Antibody Fv substitutions against a PadR family regulator

The site on this bacterial PadR family transcriptional regulator posed a mixed chemical problem. Its strands carried a cluster of arginines and a lysine, while the adjoining helices presented tyrosines and a glutamate. A binder had to accommodate both concentrated positive charge and aromatic surface.

Target sequence: MRGAGPLAVLKILQEREMYGYELAEALDRRSGGVLTLGHTSLYPLLYNLEAKGLITHRSTRVANGRRRKYYGLTSDGRDWLEENEAEWAELVAAMARLGLST

Starting Fv: VH: QVQLQESGPGLVKPSQTLSLTCSFSGFSLDDDDDGVGWIRQPSGKGLEWLAHIDSDDDKYYNPSLKSRLTISKDTSKNQVSLKITSVTAADTAVYFCAREIVDPEKIADWGQGTLVTVSS VL: DIQMTQSTSSLSASVGDRVTITCRASQDIYKHLSWYQQKPGKAVKLLIYYASWLQSGVPSRFSGSGSGTDYTLTISSLQQEDFATYFCLQTQSYPSTFGQGTKLEIK

All structures and binding effects described here were computed, and none was tested experimentally. H: and L: mark the binder's heavy and light chains, target residues have no prefix, and numbering runs sequentially along each chain. The reference is the best design at each step, initially the starting Fv.

Step 1. H:P104->S replaced a CDR-H3 proline that lay against Y21 and Y43. The predicted call was enhanced binding. Serine kept the Y43 contact and made a backbone hydrogen bond to Y21, although H:E105 lost its salt bridge to R66. Removing the proline ring frees a backbone NH, which may explain the gain. This variant became the reference.

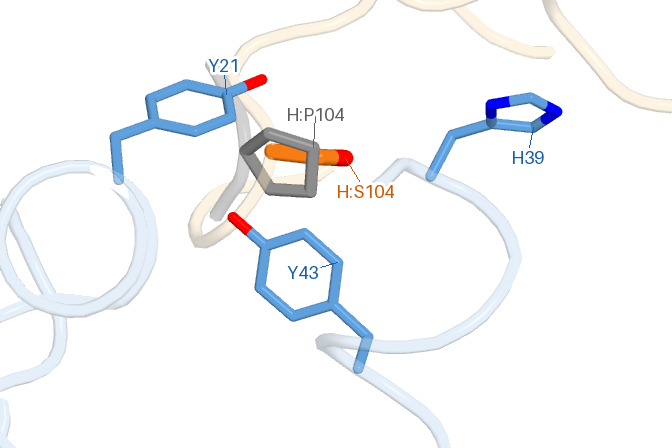
H:P104->S near Y21, H39 and Y43, with the old side chain gray, the new one orange and target residues blue. These views use one predicted model apiece and draw its polar contacts as dashes; the text follows the consensus of the predictions, so the two can differ.

Step 2. H:D30->S removed a CDR-H1 charge that had no lasting contact with the target. The modeled effect on binding was negligible. Serine found no partner either, suggesting that this position contributed little. The hydrogen bond from H:D32 to S59 and the contact of L:Y49 with Y21 disappeared without evident cost. The reference stayed.

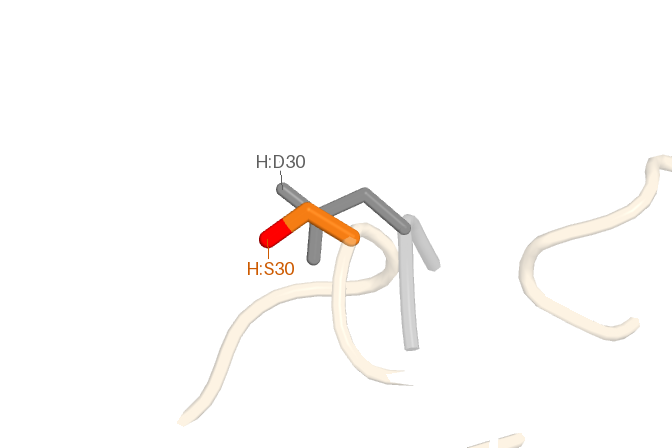
H:D30->S, with no target residue near enough to be drawn.

Step 3. H:Y60->R changed a CDR-H2 tyrosine that rested on R61 and hydrogen-bonded to it. This made for an essentially unchanged binder in the prediction. Arginine touched R61 and G65 and bonded to the G65 backbone. That gain was perhaps offset by repulsion from R61 and by hydrogen bonds lost elsewhere, to Y43 and R68. The substitution was not kept.

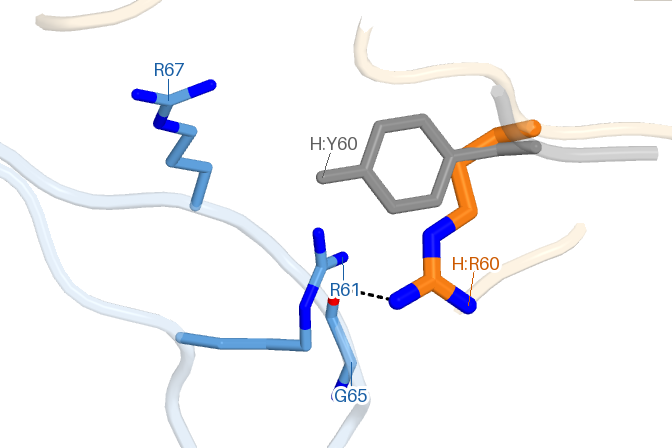
H:Y60->R beside R61, G65 and R67.

Step 4. H:V102->D put an acid in place of a CDR-H3 valine that leaned on R67. The modeled complex suggested looser binding than the reference. Aspartate still touched R67 but formed no salt bridge. Despite some gains elsewhere, H:D32 lost its bonds to H57, S59 and K69. The carboxylate may have paid for shedding water without pairing its charge, so valine remained.

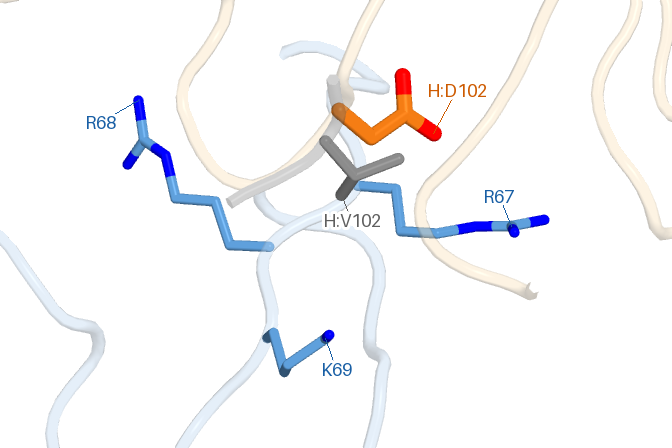
H:V102->D with R67, R68 and K69.

Step 5. H:E105->H/L:Y50->W altered a CDR-H3 glutamate paired with R68 and a CDR-L2 tyrosine that contacted Y21 and hydrogen-bonded to E25. The variant was predicted to bind far worse and was dropped. It could not be placed reliably on the target, leaving its contacts unknown. Losing the negative charge, trading a phenol for a bulkier indole, or both could have been responsible.

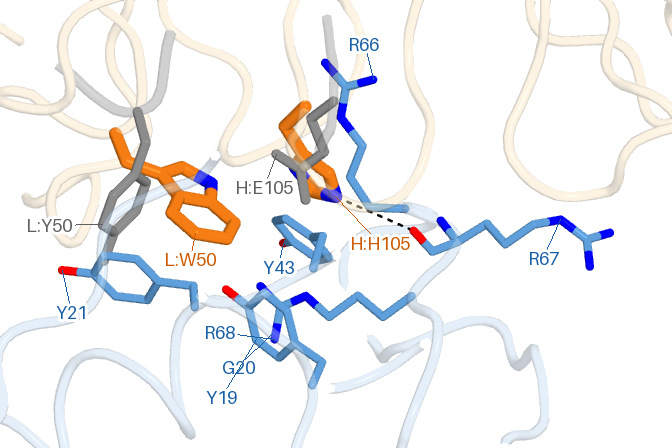
H:E105->H/L:Y50->W amid Y19, Y21, Y43, R66, R67 and R68.

Step 6. H:D103->E/L:S96->P changed residues in CDR-H3 and CDR-L3. The aspartate had a salt bridge to K69, a hydrogen bond to Y71 and a backbone bond to Y43, while the serine bonded to R66. The predicted call was sharply reduced binding, and no dependable complex emerged. A longer acid might have overshot its partners, and proline lacks serine's hydroxyl, but these effects were not separated. Neither substitution was kept.

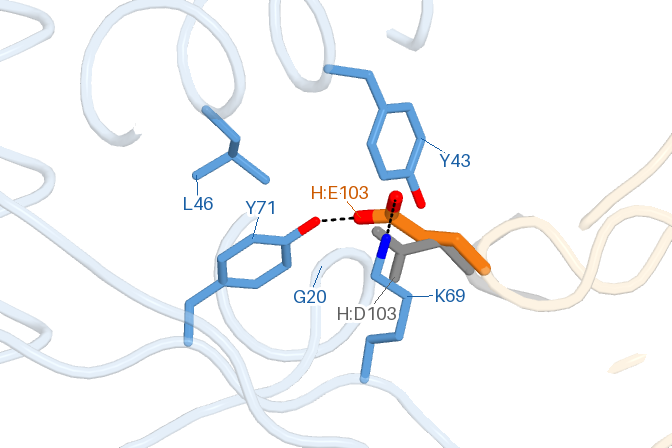
H:D103->E near Y43, L46, K69 and Y71.

Step 7. L:Y50->L changed only the tyrosine facing Y21 and E25. The computed effect was strongly unfavorable, and the binding geometry was too uncertain to interpret. Leucine is hydrophobic but has neither a flat ring for Y21 nor a hydroxyl for E25, so one or both features probably mattered. Tyrosine stayed.

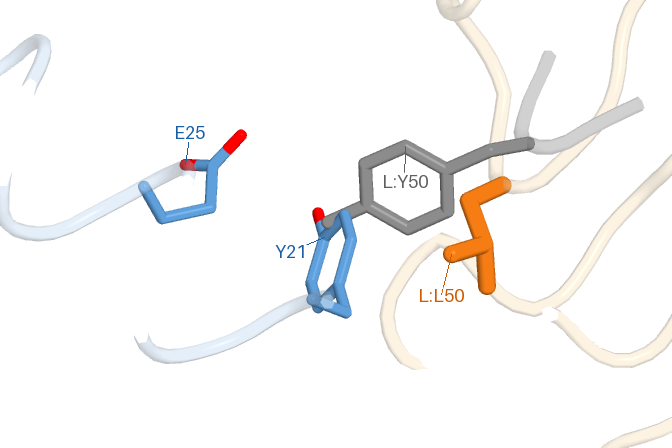
L:Y50->L beside Y21 and E25.

Step 8. H:G35->E/L:Y94->L replaced a CDR-H1 glycine without a stable target partner and a CDR-L3 tyrosine lying over G65 and R66. The pair made for a better predicted binder. Leucine preserved both contacts, while glutamate only grazed R67. H:E100 gained a salt bridge to R66, but H:Y60 let go of R61 and L:H32 lost its bond to R68. The benefit may have been indirect and could not be assigned to either substitution. Both entered the reference.

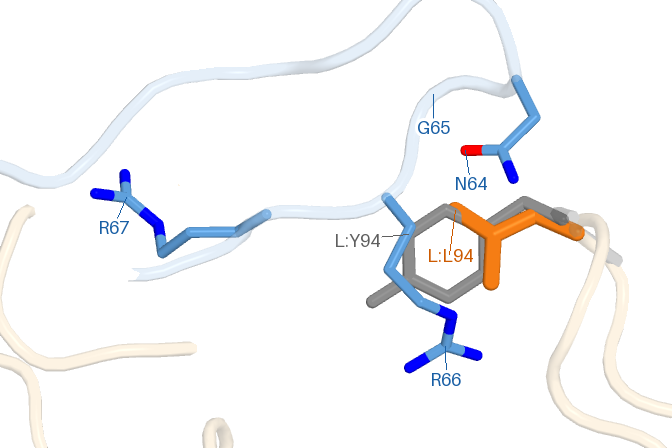
L:Y94->L with N64, G65, R66 and R67.

Step 9. L:Y50->Q put an amide where tyrosine met Y21 and E25. The model indicated loosened binding. Glutamine reached Y21 but no longer engaged E25, and heavy-chain salt bridges to R61, R66 and K69 were lost despite added light-chain contacts. A flexible polar group apparently could not stand in for a hydroxyl held on a rigid ring. The reference was retained.

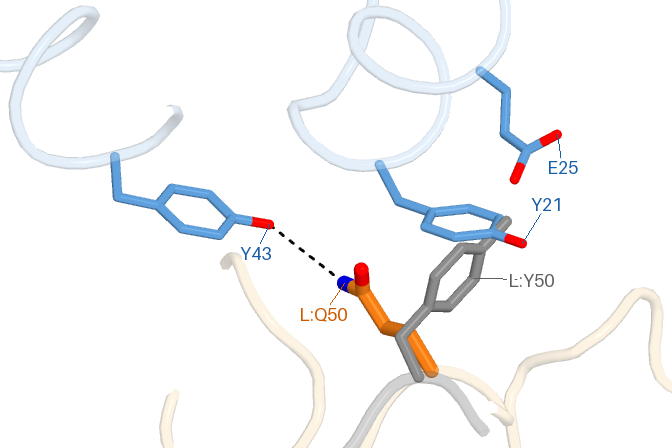
L:Y50->Q near Y21, E25 and Y43.

Step 10. H:D32->E/H:E35->A changed two CDR-H1 acids, the first bonded to H57, S59 and K69, the second just brushing R67. The variant was expected to bind worse. H:E32 held only H57, and alanine had no persistent contact. The salt bridges from H:D33 to K69 and H:E100 to R66 also vanished. The longer acid plausibly fitted poorly, though the alanine could have contributed. Both were discarded.

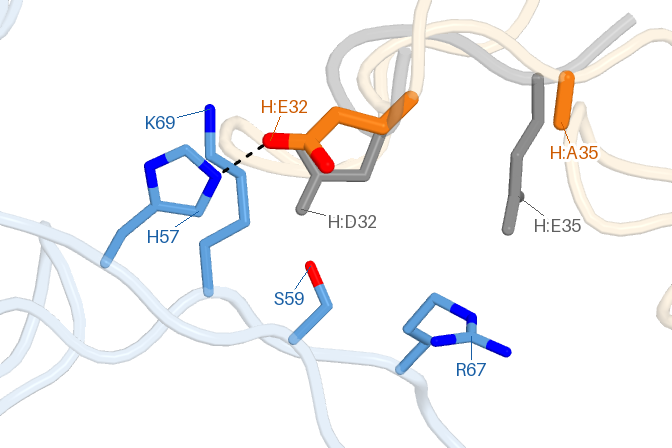
H:D32->E/H:E35->A with H57, S59, R67 and K69.

Step 11. L:H32->Y/L:S96->Q enlarged a CDR-L1 histidine set against Y19 and Y21, along with the serine bonded to R66. The predicted call was reduced binding. Tyrosine hydrogen-bonded to Y19 and touched Y21 and R68, glutamine kept the R66 bond, and H:Y60 regained R61. These contacts did not explain the decline. The pair was set aside.

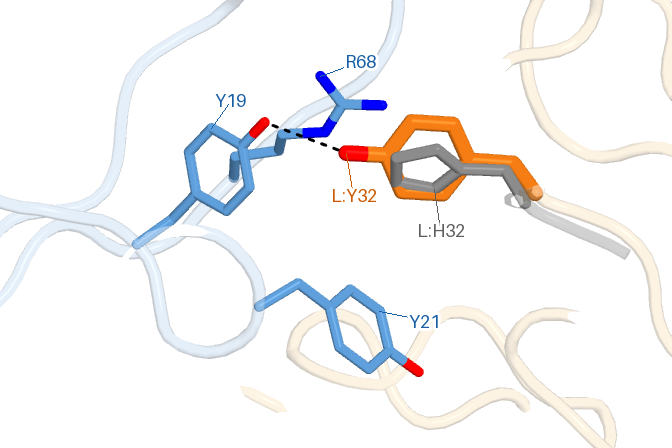
L:H32->Y among Y19, Y21 and R68.

Step 12. H:S104->H replaced the serine that touched Y43 and made a backbone bond to Y21. The computed effect was favorable. Histidine kept both interactions and added a hydrogen bond to Y47. L:Q92 also bonded to R68, while light-chain contacts with Y21 and A24 were lost. The larger polar ring probably reached further into the tyrosine patch while preserving the backbone NH. It joined the reference.

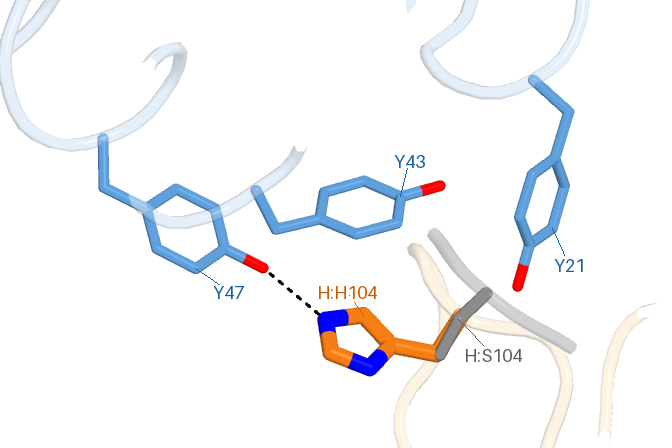
H:S104->H beside Y21, Y43 and Y47.

Step 13. H:D103->G/L:H32->N removed the aspartate engaging Y43, K69 and Y71, and the histidine then bonded to Y19. This made for a much worse predicted binder, with no trustworthy bound arrangement. Glycine offers no carboxylate and loosens the loop, a plausible cause, but as in step 6 the change at H:D103 was not isolated. The reference stood.

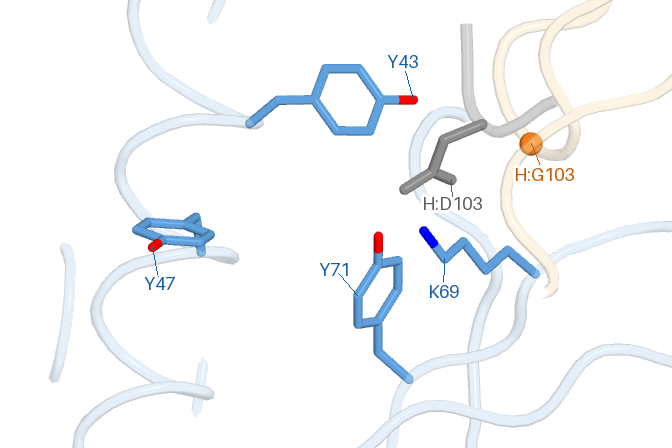
H:D103->G with Y43, Y47, K69 and Y71.

Step 14. L:Q92->N shortened a CDR-L3 residue that hydrogen-bonded to R68 and, through its backbone, to N64. The modeled complex suggested little change in binding. Asparagine kept the N64 bond and lost the one to R68, which therefore seemed dispensable. Glutamine was retained.

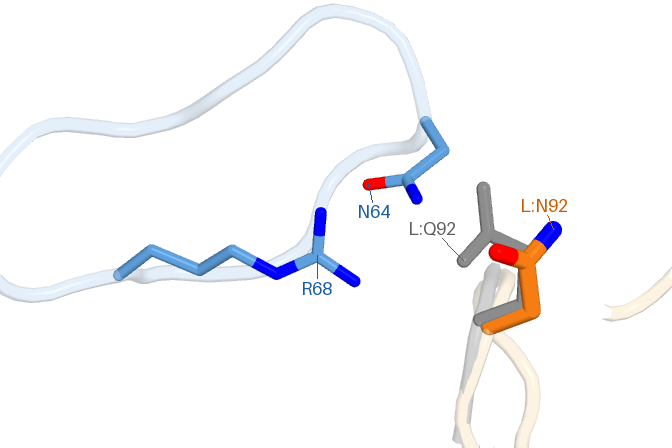
L:Q92->N near N64 and R68.

Step 15. H:E35->Q/H:Y60->R neutralized the glutamate at the edge of R67 and replaced a tyrosine that no longer held the target. The variant was predicted to bind better. Glutamine only skimmed R61 and R67, and arginine lay against R61 despite their like charges. R61 gained a hydrogen bond from H:H52 and a salt bridge from H:D54, which may account for the improvement. H:Y60->R alone had been neutral in step 3, but in a different background, so neither substitution could take sole credit. Both were kept.

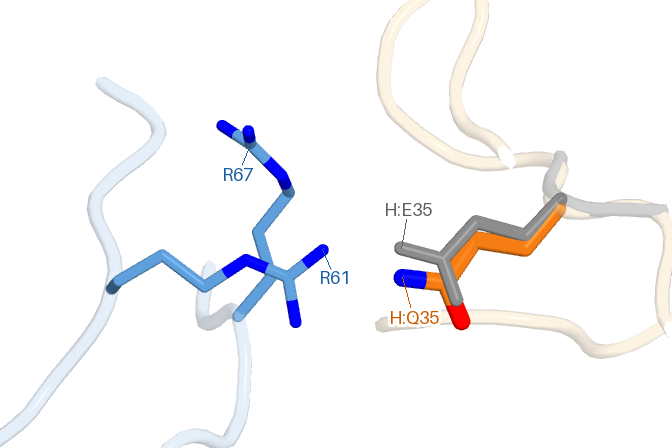
H:E35->Q beside R61 and R67.

The step 15 variant was the best overall. It carried H:G35->Q/H:Y60->R/H:P104->H/L:Y94->L relative to the start, and was predicted to bind far better, with a confidently modeled interface.

Final Fv: VH: QVQLQESGPGLVKPSQTLSLTCSFSGFSLDDDDDQVGWIRQPSGKGLEWLAHIDSDDDKRYNPSLKSRLTISKDTSKNQVSLKITSVTAADTAVYFCAREIVDHEKIADWGQGTLVTVSS VL: DIQMTQSTSSLSASVGDRVTITCRASQDIYKHLSWYQQKPGKAVKLLIYYASWLQSGVPSRFSGSGSGTDYTLTISSLQQEDFATYFCLQTQSLPSTFGQGTKLEIK

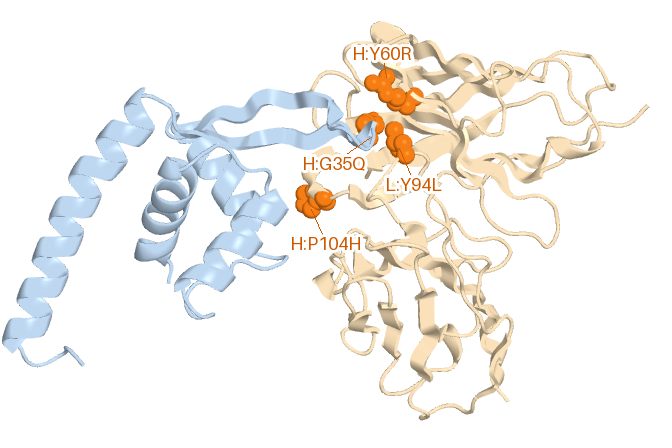
The whole final complex, with the target pale blue, the binder pale orange and side chains that differ from the start as orange spheres.

Against the basic strands, the predictions favored short, well-placed acids: H:D54, H:D56 and H:D58 around R61 and R67, and H:D32, H:D33 and H:D103 at K69. H:E105 paired with R68, while L:T91, L:L94 and L:S96 held R66. Extra negative charge was not automatically useful, since valine outperformed aspartate at H:102 and the best design had glutamine at H:35 and arginine at H:60.

On the helical side, they favored tyrosine at L:50 for Y21 and E25, alongside the unvaried L:W53 and L:K31. At H:104 they preferred a residue with a backbone NH, histidine most of all among those tried. They argued against replacing L:Y50 and, less certainly because the substitutions came in pairs, against lengthening H:D32, resizing H:D103, neutralizing H:E105 or altering L:H32 and L:S96.